Scientist: How does a nanobody grip a surface where greasy methionines and aromatic rings lie among charged side chains? It has to cover the former without leaving buried charges unpartnered.

The target, a rhodanese-like domain-containing protein from Roseburia, is: MMEKEQMYGFEMIHMKDIQDIMKRERCMVVDLRDNESFRKDHFAGAKNFPFFYFEEWKNEIPQNVSLILYCEHGNQSMLAARKLRRRRGKIYTVMGGYRRKEKD

The starting nanobody is: EVQLVESGGGLVQTGGSLRLSCTASGSISDILFMGWYRQVPGTQYELVAGIFLSGRANYEDSVKGRFTISRDNAKNTLYLQMNSLKPEDTGMYYCAGLNMITDEFSWGQGTQVTVSS

Predicted structure:
């Protein structure tokens, strides 16, 4: 069930898919936006690791968990996923970045 | 440095169709991900559709079934076929790409799409 995208280090998902993934796998949800954006609104349970400080925090991520990365517009999460591609475990990025839920 | 240039925007009536093109100044064989973003002035950019080198496409829910993204690596061109257009599809459409060699994102200048009632 390997998507070709995982060969490049990540799989792109939608924000609505996060909860289903969390039920299947041990996951960490990472909000790459700045702290101000995180404080205003974020995915419940997400940890804030701003992309600007990636080199400072990249080794603080738990081993052997799946990562779900999101940012403001989706581009920085893909960049972060590329930089993390050699780690064990799956990496998911959220298409289009953080979006408020409209409906469940 | 790869430059991206969009074309194909314009004014169209509700229910109509447009085909956007994004032509790169060089090879897109190293561009892992290409996508179309849109923005109404004063709002946030929205990733509408994206496509990987593999051909796997991803769409925002509001455009699924109406828009089709494709890439032609031989022509260094990304396309967005937009059908069943609605007024809420109005906006400036930008082409973007993630180069997997440089790990840089590039953006075009945008092309306006206006959907009238």
């Amino acid at each position: 069930m390997m998507e070709k995208e995982q060969m490049y280090g990540f799989e792109m998902i939608h924000m609505k898919d996060i909860q289903d993934i969390m039920k299947r796998e041990r996951c960490m949800v990472v909000d790459l936006r700045d702290n101000e954006s995180f404080r205003k609104d974020h995915f419940a349970g997400a940890k804030n690791f701003p992309f600007f400080y990636f080199e400072e925090w990249k080794n603080e991520i738990p081993q052997n968990v799946s990562l779900i990365l999101y940012c403001e517009h989706g581009n920085q999460s893909m960049l972060a996923a590329r930089k993390l591609r050699r780690r064990r475990g799956k990496i998911y990025t959220v298409m289009g970045g953080y979006r408020r839920k409209e409906k469940d | 440095e790869v430059q991206l240039v969009e074309s194909g925007g314009g004014l169209v009536q509700t229910g109509g169709s447009l085909r956007l093109s994004c032509t790169a100044s060089g090879s897109i064989s190293d561009i892992l991900f290409m996508g179309w973003y849109r923005q109404v002035p004063g709002t946030q950019y929205e990733l509408v559709a994206g496509i990987f080198l593999s051909g796997r496409a991803n769409y925002e829910d509001s455009v699924k079934g109406r828009f089709t993204i494709s890439r032609d690596n031989a022509k260094n061109t990304l396309y967005l076929q937009m059908n069943s257009l609605k007024p809420e599809d109005t906006g400036m459409y930008y082409c973007a790409g993630l180069n997997m060699i440089t790990d840089e994102f590039s953006w075009g200048q945008g092309t306006q799409v206006t959907v009238s009632s």

Colleague: Every structure and change in binding here comes from computation, not measurement. Numbering runs sequentially along each chain, without an antibody scheme.

Scientist: What happens with D103N and F105P in the nanobody's CDR3?

Colleague: This candidate is predicted to be very harmful. Originally, Asp103 forms a salt bridge with target Arg82, and Phe105 rests against target Asn75 and Met78. Afterward, no reliable binding arrangement emerges. Losing the charge or the ring could be responsible, so we keep the starting sequence.

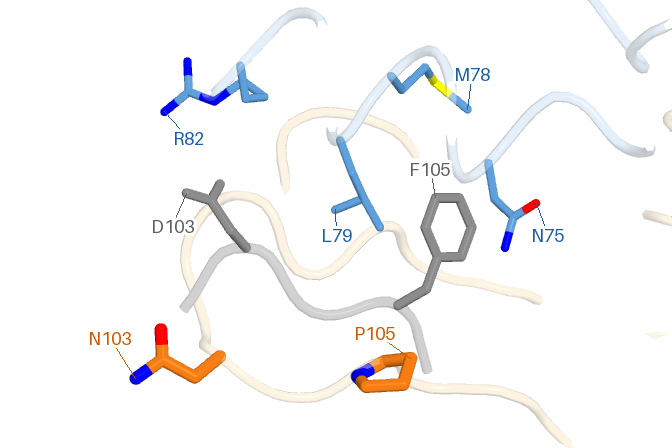
D103N and F105P, laid onto the earlier pose near target Asn75, Met78, Leu79 and Arg82, with old side chains gray, new ones orange and target residues blue. Only one of the repeated predictions is pictured each time, with dashes for its possible hydrogen bonds; the text counts only contacts that most of the models share.

Scientist: What about F52M in CDR2?

Colleague: It scores above the start and becomes the working design. Phe52 touches target Glu5, Phe10 and Met12. Methionine keeps the first two, while binder Leu98 gains contact with target Phe10 and Met78. Replacing the rigid ring may let neighboring side chains settle closer.

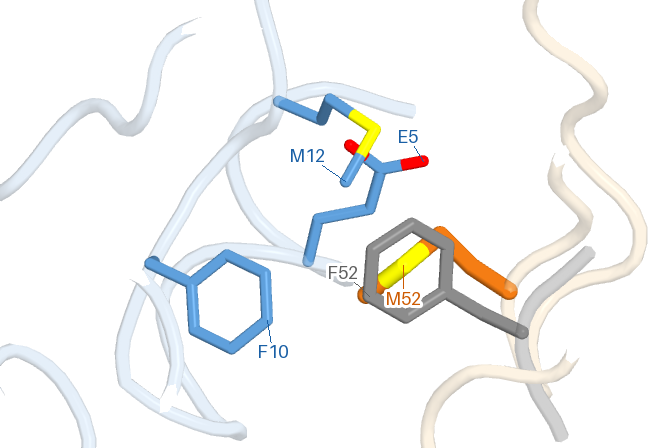
F52M with target Glu5, Phe10 and Met12.

Scientist: And F33N in CDR1?

Colleague: The calculation strongly disfavors it. Phe33 lies against target Met12 and Met78, whereas with asparagine the complex cannot be placed with confidence. A small polar amide is probably a poor partner for those greasy side chains.

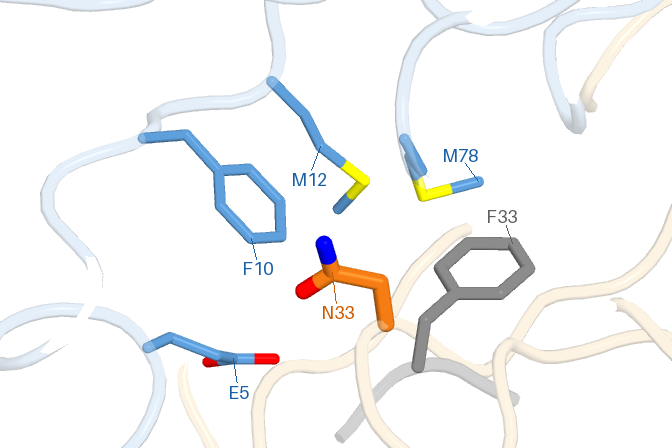
F33N with target Glu5, Phe10, Met12 and Met78.

Scientist: Suppose we combine L32R in CDR1 with S54E and N58Q in CDR2.

Colleague: That is predicted to bind far worse. In the working design, Leu32 meets target Tyr8 and Phe10, Ser54 hydrogen-bonds to target Glu5, and Asn58 touches target Met12 and Met95. The candidate has no dependable pose. Arginine brings charge to an aromatic patch and glutamate could repel Glu5, but neither effect is isolated.

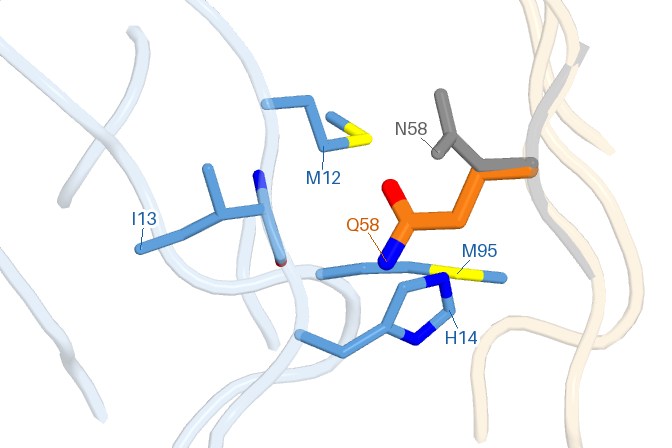
N58Q, laid onto the earlier pose near target Met12, Ile13, His14 and Met95.

Scientist: How do I28M and S29F in CDR1 fare?

Colleague: They outperform the working design in silico, and both carry forward. Neither position touches the target consistently before or after, and binder Leu53 loses contact with target Tyr8. The contacts don't explain this gain.

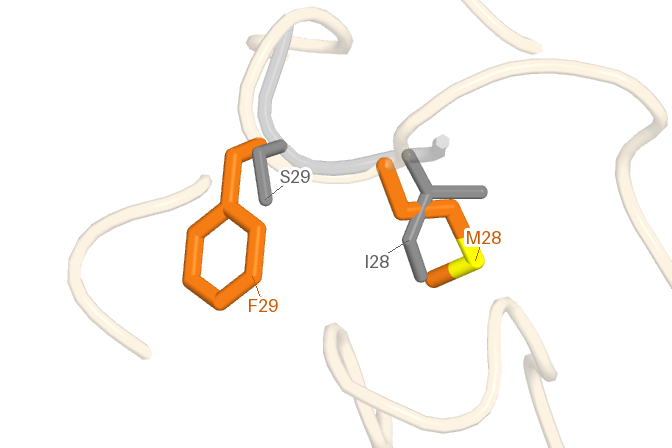
I28M and S29F, with no target residue close enough to draw.

Scientist: What about F33A together with R56F in CDR2?

Colleague: The pair scores far below the working design. Alanine gives up Phe33's hold on the two methionines, only grazing target Phe10 and Met78. Arg56 forms salt bridges with target Glu5 and Glu11, while phenylalanine finds no lasting partner. Lost nonpolar coverage and lost charge pairing may both contribute.

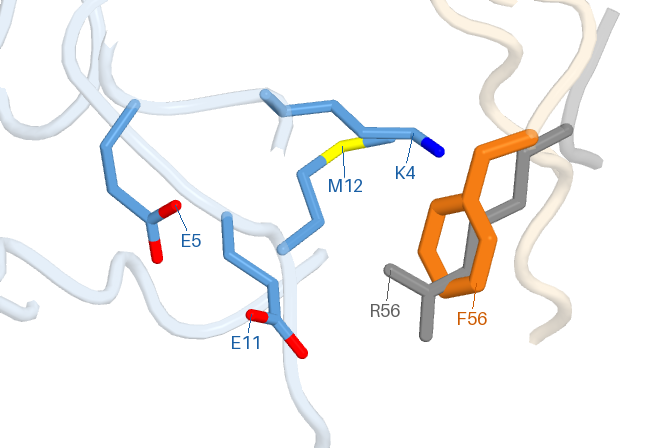
R56F with target Lys4, Glu5, Glu11 and Met12.

Scientist: Does E104S in CDR3 matter?

Colleague: It is predicted to be harmless but no help, so it is not adopted. Glu104 has no consistent target contact, and serine merely brushes target Leu79, suggesting a peripheral position.

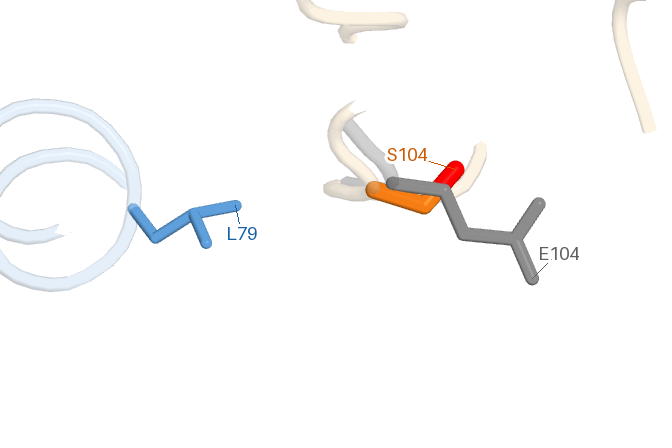
E104S with target Leu79.

Scientist: And E104S combined with S54T and N58M?

Colleague: The calculation favors this candidate, and all three substitutions enter the working design. Thr54 preserves serine's hydrogen bond to target Glu5 and adds contact with target Tyr8, which binder Leu53 also regains. Asn58 by now touches only target Met12, whereas the longer methionine spans Met12, Ile13, His14 and Met95. Ser104 again just skims target Leu79. Since E104S alone is neutral, the gain probably comes from added nonpolar contact at 54, 58 or both.

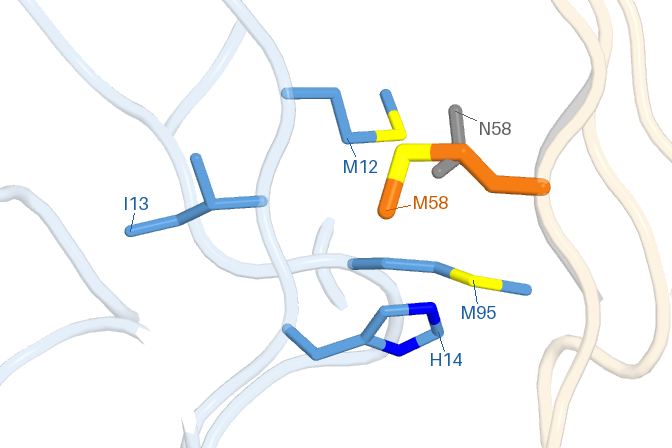
N58M with target Met12, Ile13, His14 and Met95.

Scientist: What does L98F do in CDR3?

Colleague: It underperforms in silico, so leucine stays. Leu98 sits against target Phe10, but the ring goes to target Met78, Leu79 and Arg82 instead. Binder Leu53 and Thr54 also lose target Tyr8. Reaching that helix apparently fails to compensate for the contacts given up.

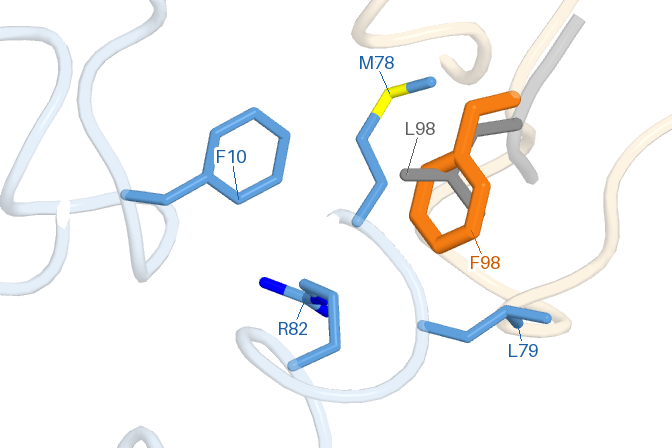
L98F with target Phe10, Met78, Leu79 and Arg82.

Scientist: How about F33L with M100D in CDR3?

Colleague: Predicted binding is much worse. Leucine leaves target Met12 and Met78 and only just reaches target Tyr8. Met100 rests on Tyr8 and hydrogen-bonds through its backbone to target Arg82; aspartate trades these for a salt bridge to Arg82. That charge pair does not rescue the candidate, though the blame cannot be divided between the substitutions.

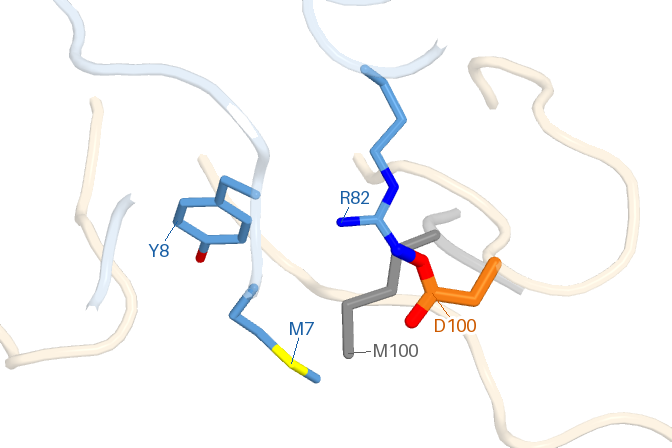
M100D with target Met7, Tyr8 and Arg82.

Scientist: And F33I alone?

Colleague: It is strongly disfavored by the calculation. Isoleucine contacts target Phe10 in place of Met12 and Met78, and binder Arg56 loses its salt bridge to target Glu5. Being hydrophobic seems insufficient here: the reach and flat face of phenylalanine probably matter too.

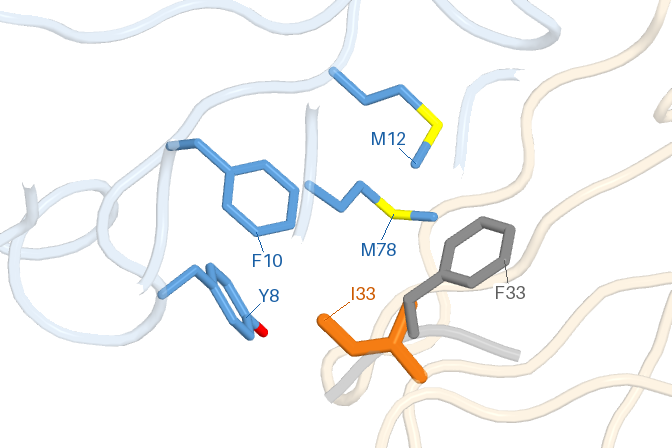
F33I with target Tyr8, Phe10, Met12 and Met78.

Scientist: What about L53I in CDR2?

Colleague: It scores about level with the working design, which stays unchanged. Both isomers lean on target Tyr8. Binder Thr54 loses that tyrosine while binder Leu98 picks up target Met78, perhaps an even trade.

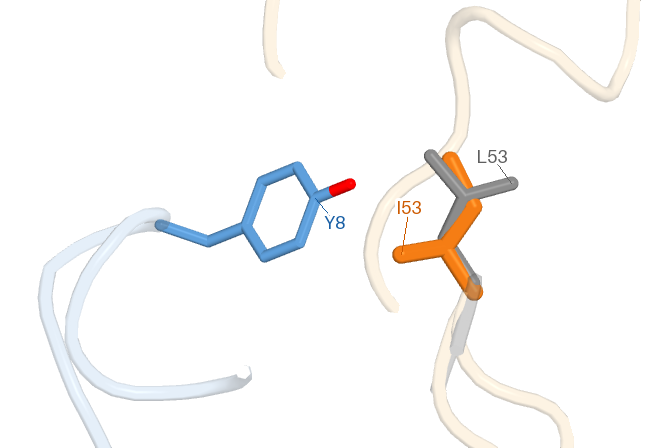
L53I with target Tyr8.

Scientist: Take L32M, T54N and M58Y together.

Colleague: They are predicted to be very harmful. Met32 keeps leucine's contacts with target Tyr8 and Phe10 and adds Arg82. Asn54 stays against Tyr8 but exchanges the hydrogen bond to target Glu5 for a backbone one to Tyr8. Tyr58 retains target Met12 and Met95 but loses Ile13 and His14, and binder Arg56 loses its hydrogen bond to Met12's backbone. CDR2 may fit the target's strand less well, although no single substitution can be blamed.

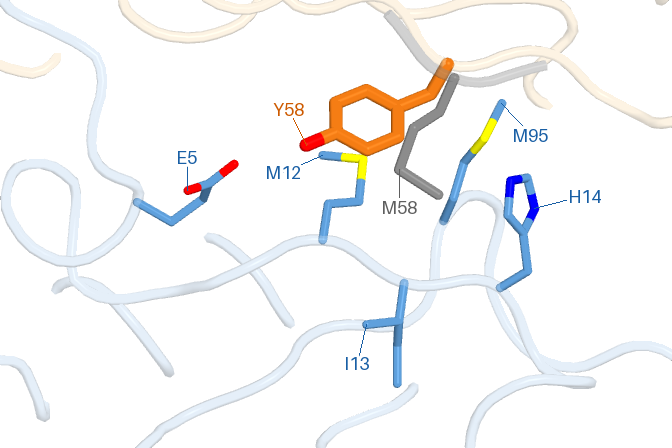
M58Y with target Glu5, Met12, Ile13, His14 and Met95.

Scientist: What happens with F33H?

Colleague: It underperforms badly in silico. Phenylalanine's contacts with target Met12 and Met78 give way to a complex with no trustworthy placement. Histidine is aromatic, but it is smaller and more polar, which likely suits this patch poorly.

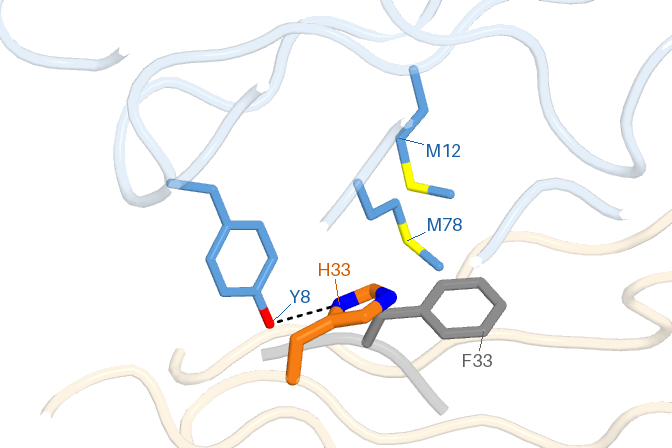
F33H with target Tyr8, Met12 and Met78.

Scientist: And M52L?

Colleague: It is predicted to bind about equally well, and we retain methionine. Leucine keeps target Glu5 but loses Phe10, while binder Leu98 gains target Met78 and binder Leu53 loses target Tyr8. Either medium-sized, nonaromatic side chain seems to fit.

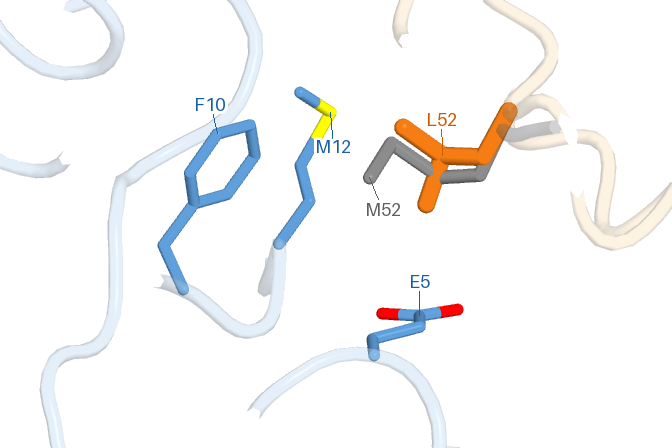
M52L with target Glu5, Phe10 and Met12.

Scientist: What about M52L with L98H and M100L?

Colleague: That scores below the working design. Leu52 touches target Glu5 and Met12, rather than Glu5 and Phe10. His98, like Phe98, abandons Phe10 for target Met78, Leu79 and Arg82. Leu100 contacts target Tyr8 and Arg82 but lacks the backbone hydrogen bond, and binder Asp103 loses a salt bridge to target Arg85. With M52L neutral alone, the CDR3 substitutions are the likelier cause.

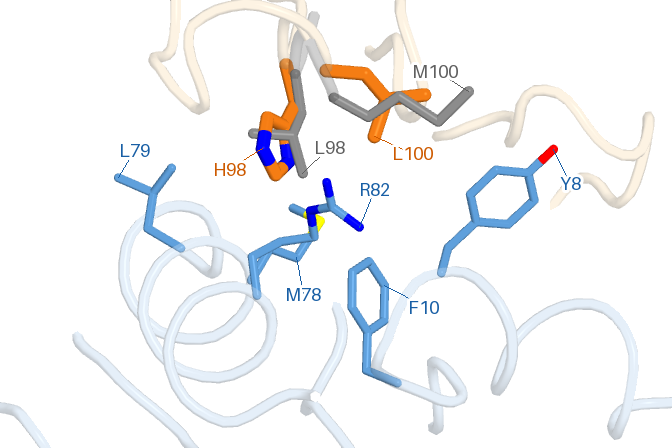
L98H and M100L with target Tyr8, Phe10, Met78, Leu79 and Arg82.

Scientist: Which design comes out best overall?

Colleague: The one carrying I28M, S29F, F52M, S54T, N58M and E104S. It has a confidently modelled interface and is predicted to bind far better than the start.

Its sequence is: EVQLVESGGGLVQTGGSLRLSCTASGSMFDILFMGWYRQVPGTQYELVAGIMLTGRAMYEDSVKGRFTISRDNAKNTLYLQMNSLKPEDTGMYYCAGLNMITDSFSWGQGTQVTVSS

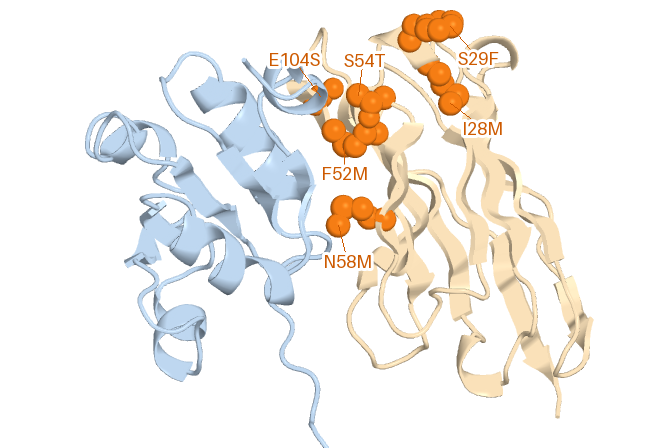
The whole final complex, with the target pale blue, the binder pale orange and side chains that differ from the start as orange spheres.

Scientist: So what does this target want from a binder?

Colleague: The predictions favor a nonpolar center with polar partners around it. The clearest preference is binder Phe33 against target Met12 and Met78. Binder Leu32, Leu53, Leu98 and Met100 cover target Tyr8 and Phe10, with isoleucine tolerated at 53. Position 52 suits methionine or leucine, and the favored design has flexible Met58 along the target's strand and Phe105 against target Asn75 and Met78.

Around these, binder Thr54 and Arg56 pair with target Glu5, and binder Asp103 with target Arg82 and Arg85, though none is tested alone. The framework joins in, with Tyr37 at target His73, Leu47 at target Met95 and Glu60 at target Arg99. The calculations argue against smaller or polar residues at 33 and rings at 98, and, less certainly, against new charges beside Tyr8 and Phe10 or removing the existing salt bridges.